# Mutating an antibody Fv against a DUF2190 protein

The target was a DUF2190 domain-containing protein from Hyphomicrobiales.

Target sequence: MDRLLIKTATAGGSIAHRRFVKFSADGTIVQASAATDLIVGVSDCPNGAVTGERADYILLGIAEIDIGGTVARGAFVTSDANGKAVAAAPASGANAVTAGQMRVSAVGGDIAEIFVHTGMMQGA

Starting Fv, with heavy (HC) and light (LC) chains each numbered sequentially: VH: EVQLVESGGGLVQPGGSLRLSCAASGFTFSIYFMSWVRQAPGKGPEWVANIDPDGDYKHYVDSVKGRFTISRDNAKNSLYLQMNSLRAEDTAVYYCARLLLFGLYFDYWGQGTLVTVSS VL: DIQMTQSPSSLSASVGDRVTVTCRASEFIYKNLNWYQQKPGKAPKVLIYAASYLQSGVPSRFSGSGSGTDFTLTISSLQPEDFATYYCQQYDDLPITFGQGTKLEIK

The two are predicted to dock like this:
Amino acid sequence: MDRLLIKTATAGGSIAHRRFVKFSADGTIVQASAATDLIVGVSDCPNGAVTGERADYILLGIAEIDIGGTVARGAFVTSDANGKAVAAAPASGANAVTAGQMRVSAVGGDIAEIFVHTGMMQGA
Amino acid sequence: EVQLVESGGGLVQPGGSLRLSCAASGFTFSIYFMSWVRQAPGKGPEWVANIDPDGDYKHYVDSVKGRFTISRDNAKNSLYLQMNSLRAEDTAVYYCARLLLFGLYFDYWGQGTLVTVSS
Amino acid sequence: DIQMTQSPSSLSASVGDRVTVTCRASEFIYKNLNWYQQKPGKAPKVLIYAASYLQSGVPSRFSGSGSGTDFTLTISSLQPEDFATYYCQQYDDLPITFGQGTKLEIK
Repeated sequence: MDRLLIKTATAGGSIAHRRFVKFSADGTIVQASAATDLIVGVSDCPNGAVTGERADYILLGIAEIDIGGTVARGAFVTSDANGKAVAAAPASGANAVTAGQMRVSAVGGDIAEIFVHTGMMQGA
Repeated sequence: EVQLVESGGGLVQPGGSLRLSCAASGFTFSIYFMSWVRQAPGKGPEWVANIDPDGDYKHYVDSVKGRFTISRDNAKNSLYLQMNSLRAEDTAVYYCARLLLFGLYFDYWGQGTLVTVSS
Repeated sequence: DIQMTQSPSSLSASVGDRVTVTCRASEFIYKNLNWYQQKPGKAPKVLIYAASYLQSGVPSRFSGSGSGTDFTLTISSLQPEDFATYYCQQYDDLPITFGQGTKLEIK
């Protein structure tokens, strides 16, 4: 599966390439900065984006993502403080935001493929 | 309570047309992907079409491309399927379904509306 | 298109039995597989997502396993209300496709 759905929004701040993004206002996205952020996709901005520029993001399909910590193949992931992928690990009965699933195992500092399909998951 | 209620099914001759409607309630319709899924008698479900929240992206199974059109009216909380050039193999129960991007599964389905294409 | 093949087509079992049904994908789909239950006259209801995660409100006797091409749904102790047809569904690629189903009959 390739990039299935890409949308464009206005950048509300600095957004690096291959980072999770969230809405900050209607039609405006910013880089995600926490596991609790409502992630809408992964930036596809090869040169980054700054406030007021148009920024593309992948909200469904395969994207490259910067990895923030060790993740296993098939693991659900969410954002760290820098918009990088880390494992989603909700406590039992708690909900966690998820951006999708890793297609490969990876460690912090890697660039790896994610299948983007955002939502919420409940801890076991 | 999430509810999806389909209507517009019936008996139609091959080559005919039908328009299916789905009335949604109990959730914020305008932020969800919506789908039509059909099920022929005695067979598994078949995904037919998806539409994104804004109506910008529409995707169809190959067998219906050029004949079926999915649409939505977010002001009326309604999903539609225009079916033209109907064939016998289109005979099925047609479900309106909410598609979660998370896991790409259909978490709520309507009761279905029967479409029979027969001479 | 990714074809999903379920086995068996049907089976009969007694209350309390451990039941397994399988689903095979024609291509490598990682863990991108969901399981549904459908009772007669009703729409399907999701049980398991992403191969092994239990949907909220689904009894813990249901579990899923597998990755790649081979997947299993298990009911650890069959109950009378588990009479239904079970479908797998892949989401690794479009179009989304379902298996043909496994009909479970309670003796």

All structures and binding effects were predicted by computation, and none was measured.

## HC p.Tyr57Thr + LC p.Tyr91Phe

For the binder carrying HC p.Tyr57Thr + LC p.Tyr91Phe, predicted association was strongly favored over the starting design. The starting Fv could not be placed reliably on the target, leaving no old contacts to compare. In the variant, HC Thr57 in CDR-H2 rested against target Leu5, and LC Phe91 in CDR-L3 met target Phe115 and His117. Losing a hydroxyl may have suited that aromatic patch, but neither mutation was tested alone. This variant became the parent.

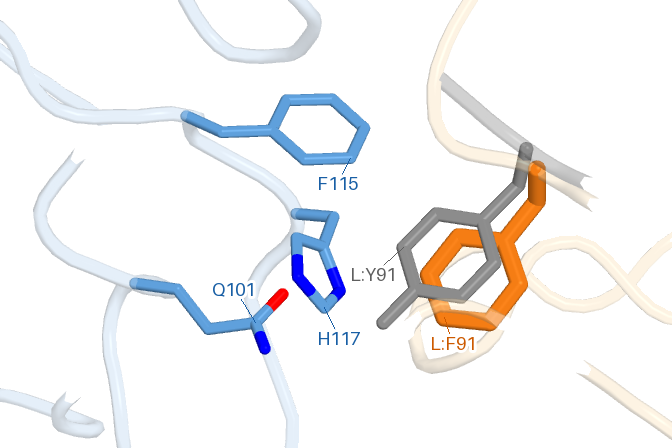
LC p.Tyr91Phe is shown with the old side chain in gray, the new one in orange, and target Gln101, Phe115 and His117 in blue. Each close-up shows one of several predicted models, with close polar atoms joined by dashes; some don't hold up in repeat predictions, and the text doesn't count them.

## HC p.Phe33Leu

For the HC p.Phe33Leu variant, predicted affinity improved. Phe33 in CDR-H1 had touched target Leu5, whereas leucine made no lasting contact. The gains came in CDR-H3, where HC Leu101 reached target His117 and HC Phe102 formed a backbone-to-backbone hydrogen bond with target Thr118. The smaller side chain perhaps let this neighboring loop settle more closely. The mutation was kept.

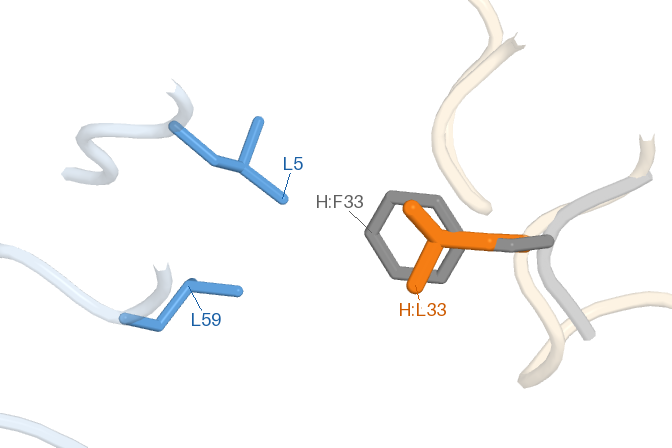
HC p.Phe33Leu is shown with target Leu5 and Leu59.

## HC p.Phe102Ile + LC p.Asp92Asn

The computed verdict on HC p.Phe102Ile + LC p.Asp92Asn was a severely impaired binder. In the parent, HC Phe102 lay against target Phe76, Thr98 and the stretch from His117 to Met121, while LC Asp92 in CDR-L3 formed a salt bridge with target Arg103. The variant had no dependable binding geometry. Loss of the broad ring, the negative charge or both could have been responsible. The parent was retained.

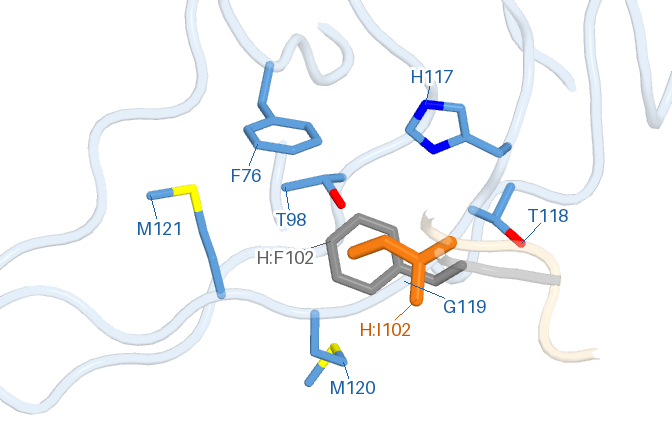
HC p.Phe102Ile is shown with target Phe76, Thr98 and His117 through Met121.

## HC p.Asp54Trp + LC p.Tyr53Phe

With HC p.Asp54Trp + LC p.Tyr53Phe, modelled association was disfavored relative to the parent. HC Asp54 in CDR-H2 had formed a salt bridge with target Lys7, which tryptophan could only lie against. In CDR-L2, LC Tyr53 had grazed target Phe76, Met121 and Gln122, and phenylalanine packed more firmly on the first two. The added packing probably failed to repay the lost charge pair. Neither mutation was kept.

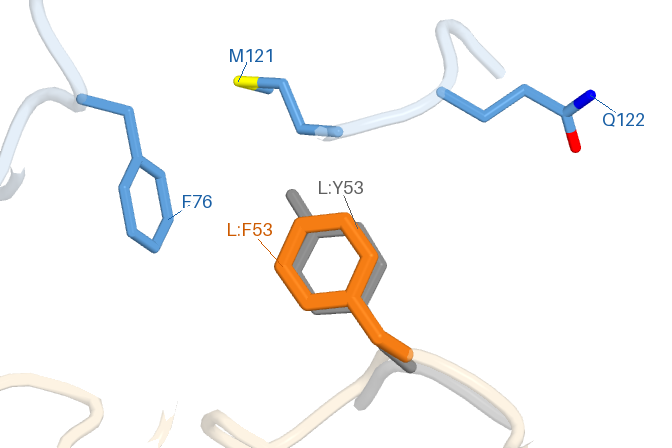
LC p.Tyr53Phe is shown with target Phe76, Met121 and Gln122.

## HC p.Leu100Lys + HC p.Phe102Pro

For the HC p.Leu100Lys + HC p.Phe102Pro variant, predicted affinity declined. Neither residue at HC 100 engaged the target steadily. HC Pro102 still met target Phe76, Thr98, His117 and Gly119, but lost Met120, Met121 and Thr118, including the backbone hydrogen bond. Proline's smaller surface and restricted backbone plausibly mattered, although the new lysine might also have disturbed CDR-H3. Despite added packing by LC Ala50 and Tyr53, the pair was dropped.

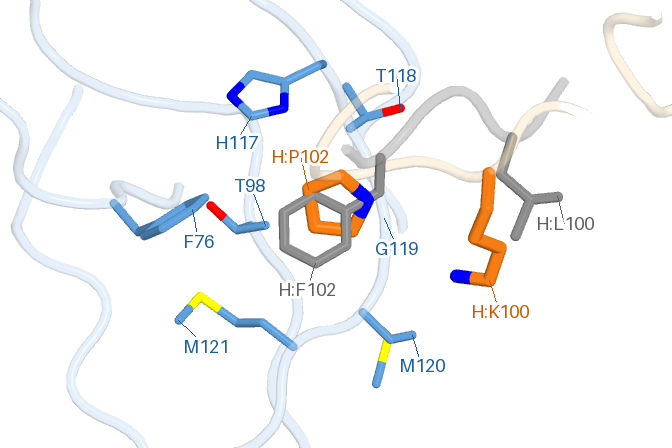
HC p.Leu100Lys + HC p.Phe102Pro is shown with target Phe76, Thr98 and His117 through Met121.

## HC p.Leu101Pro

HC p.Leu101Pro yielded a binder predicted to be greatly impaired. Leucine had packed against target Leu60 and His117, which proline only brushed. HC His59 also lost its hydrogen bond to the backbone of target Leu4, although HC Leu104 and LC Tyr53 gained contacts. This single mutation suggested that the position needed leucine's hydrophobic reach, a backbone free of proline's constraint, or both. Leucine stayed.

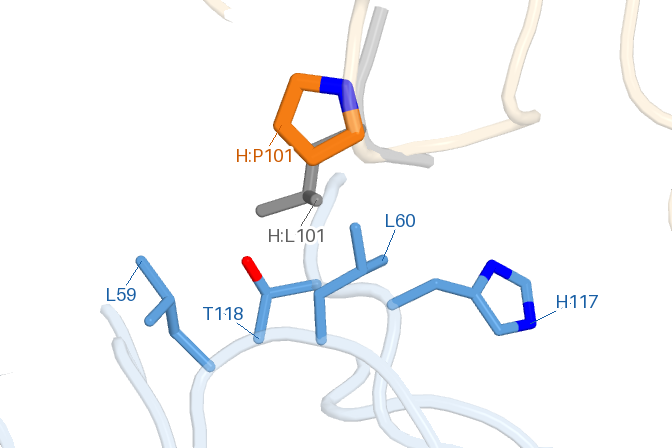
HC p.Leu101Pro is shown with target Leu59, Leu60, His117 and Thr118.

## HC p.Tyr105Arg + LC p.Ile96Trp

For the binder carrying HC p.Tyr105Arg + LC p.Ile96Trp, predicted association was favored over the parent. LC Ile96 in CDR-L3 had made no stable contact, but the larger tryptophan reached target Leu4. HC 105 in CDR-H3 had no consistent target partner as either residue. Nearby, HC Leu104 gained target Phe115 while HC Leu101 released His117. Covering the nonpolar Leu4 offered a likely explanation, though an indirect contribution from arginine remained possible. Both mutations entered the parent.

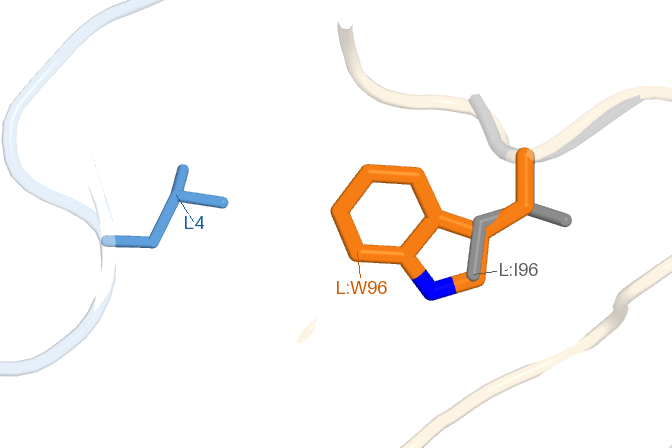
LC p.Ile96Trp is shown with target Leu4.

## LC p.Ala50Tyr + LC p.Asp93Gly

For the LC p.Ala50Tyr + LC p.Asp93Gly variant, computed affinity fell sharply. LC Ala50 in CDR-L2 had skimmed target Phe76, and LC Asp93 in CDR-L3 had rested on target Met1. No credible complex emerged after mutation. Tyrosine may have crowded the interface, or glycine may have loosened its loop. Both were discarded.

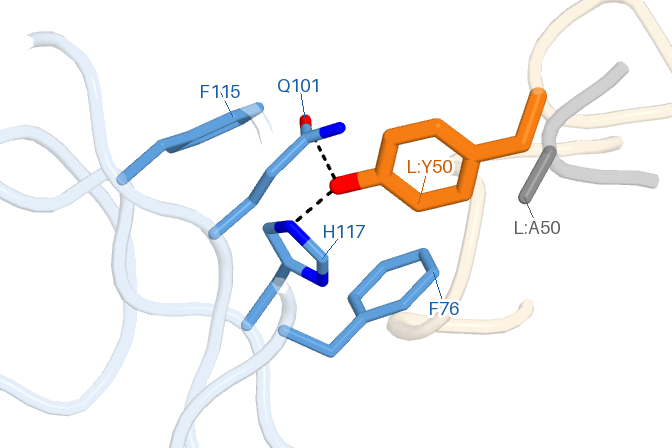
LC p.Ala50Tyr is shown with target Phe76, Gln101, Phe115 and His117.

## HC p.Leu104Thr + LC p.Asp93Tyr

The prediction for HC p.Leu104Thr + LC p.Asp93Tyr was a much poorer binder. HC Leu104 in CDR-H3 had spanned target Leu60 and Phe115, and LC Asp93 had touched target Met1. The variant's placement was uncertain. A short, polar threonine seemed ill suited to two hydrophobic partners, but its effect could not be separated from that of the tyrosine. The parent stood.

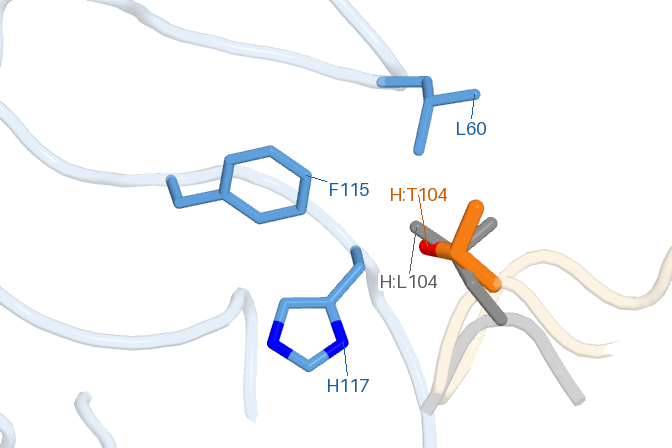
HC p.Leu104Thr is shown with target Leu60, Phe115 and His117.

## LC p.Ala50Asn + LC p.Asp93Phe

With LC p.Ala50Asn + LC p.Asp93Phe, predicted association was strongly disfavored relative to the parent. LC Asn50 grazed target Phe76, as alanine had, and also His117, while LC Phe93 lost the contact with target Met1. Elsewhere, HC Phe102 came away from target Phe76, Thr98 and His117. New contacts, including a backbone hydrogen bond between HC Gly103 and target Thr118, apparently could not compensate for unseating that ring. Neither mutation was carried forward.

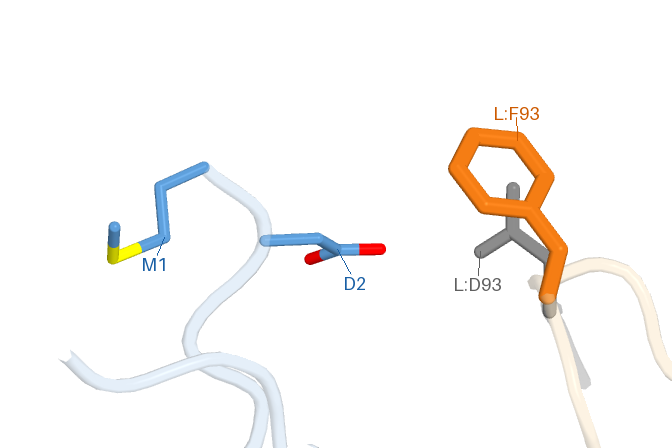
LC p.Asp93Phe is shown with target Met1 and Asp2.

## HC p.Phe102Ile + LC p.Asp93Trp

For the HC p.Phe102Ile + LC p.Asp93Trp variant, expected affinity declined steeply. The parent's extensive packing around HC Phe102 and its contact between LC Asp93 and target Met1 gave way to a poorly defined complex. Isoleucine had now accompanied this result twice, hinting that it could not replace the flat ring, though a second mutation was present each time. The parent was unchanged.

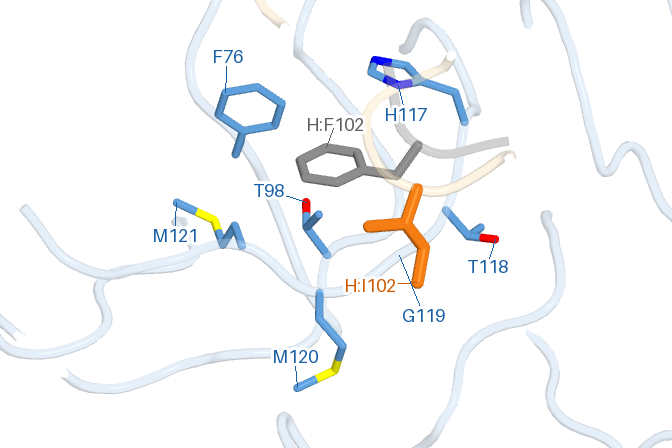
HC p.Phe102Ile is overlaid on the parent's pose, with target Phe76, Thr98 and His117 through Met121.

## HC p.Phe102Arg + LC p.Asp93Phe

The computed verdict on HC p.Phe102Arg + LC p.Asp93Phe was a heavily impaired binder. Arginine introduced charge where HC Phe102 had met target Phe76, Met120 and Met121, and phenylalanine removed charge beside target Met1. Either mismatch could have mattered, but no trustworthy arrangement was available to distinguish them. The pair was rejected.

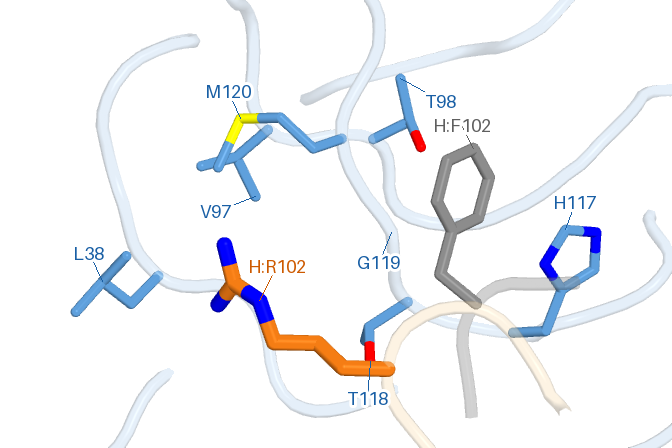
HC p.Phe102Arg is shown with target Leu38, Val97, Thr98 and His117 through Met120.

## LC p.Tyr30Ile + LC p.Tyr53Asn

For the binder carrying LC p.Tyr30Ile + LC p.Tyr53Asn, modelled association was less favorable than for the parent. LC Tyr30 in CDR-L1 had lain against target Arg73 and Arg103 and hydrogen-bonded to the latter's backbone. Isoleucine instead touched target Gly74 and Gln101. LC Asn53 traded packing on target Phe76 for a hydrogen bond to the Gln122 backbone.

Other hydrogen bonds appeared, but HC Asp56 lost its salt bridge to target Lys7, HC His59 its bond to target Leu4, and LC Asn32 its packing on target Phe115. One or both tyrosines may therefore have helped orient the whole Fv. Both were retained.

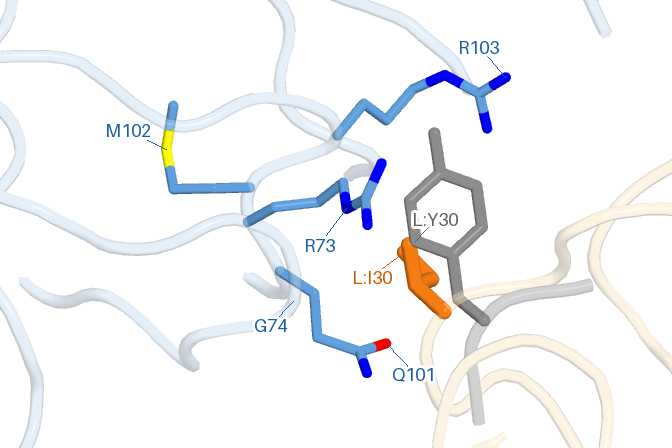
LC p.Tyr30Ile is shown with target Arg73, Gly74 and Gln101 through Arg103.

## HC p.Leu104Gly + LC p.Asn32Tyr

For the HC p.Leu104Gly + LC p.Asn32Tyr variant, predicted affinity dropped far below the parent's. Glycine removed the side chain that had covered target Leu60 and Phe115. In CDR-L1, bulky tyrosine replaced an asparagine that had hydrogen-bonded to target Gln101 and touched Phe115. The variant had no convincing placement, perhaps because of a cavity, crowding or both. It was set aside.

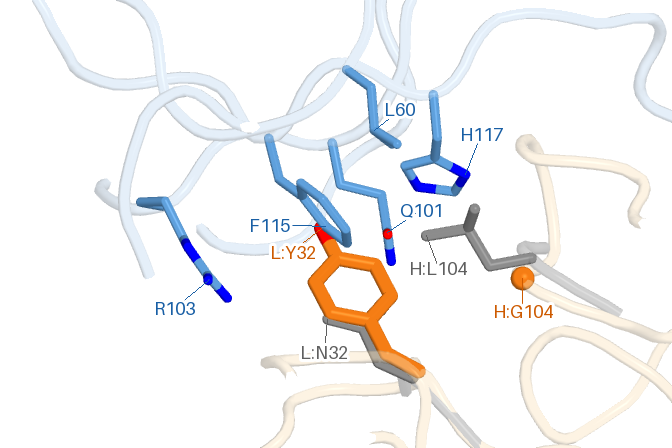
HC p.Leu104Gly + LC p.Asn32Tyr is overlaid on the parent's pose, with target Leu60, Gln101, Arg103, Phe115 and His117.

## The resulting design

The best design carried HC p.Phe33Leu + HC p.Tyr57Thr + HC p.Tyr105Arg + LC p.Tyr91Phe + LC p.Ile96Trp. Its interface was confidently modelled, and its predicted binding far surpassed that of the starting Fv.

Final sequence: VH: EVQLVESGGGLVQPGGSLRLSCAASGFTFSIYLMSWVRQAPGKGPEWVANIDPDGDTKHYVDSVKGRFTISRDNAKNSLYLQMNSLRAEDTAVYYCARLLLFGLRFDYWGQGTLVTVSS VL: DIQMTQSPSSLSASVGDRVTVTCRASEFIYKNLNWYQQKPGKAPKVLIYAASYLQSGVPSRFSGSGSGTDFTLTISSLQPEDFATYYCQQFDDLPWTFGQGTKLEIK

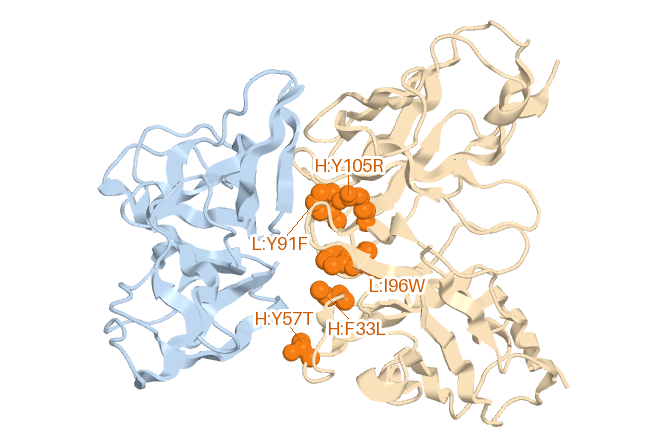
The final complex is shown with the target in pale blue, the binder in pale orange and the mutated side chains as orange spheres.

The predictions favored a hydrophobic center over the target's strands and adjoining loops: an aromatic ring at HC 102 against target Phe76, Thr98 and His117 through Met121, leucines at HC 101 and 104 over target Leu60, and phenylalanine at LC 91 against target Phe115 and His117. Tryptophan at LC 96 and threonine at HC 57 covered target Leu4 and Leu5, while leucine was preferred to phenylalanine at HC 33.

Around this center, the favored design paired aspartates at HC 52, 54 and 56 with target Lys7, and LC Asp92 with target Arg103. LC Tyr30, LC Asn32 and HC His59 combined packing with hydrogen bonds.

The predictions argued most directly against proline at HC 101. On evidence from paired mutations only, they also discouraged replacing HC Phe102, LC Asp93 or the tyrosines at LC 30 and 53, shrinking HC Leu104, removing salt bridges, and enlarging LC Ala50 or Asn32.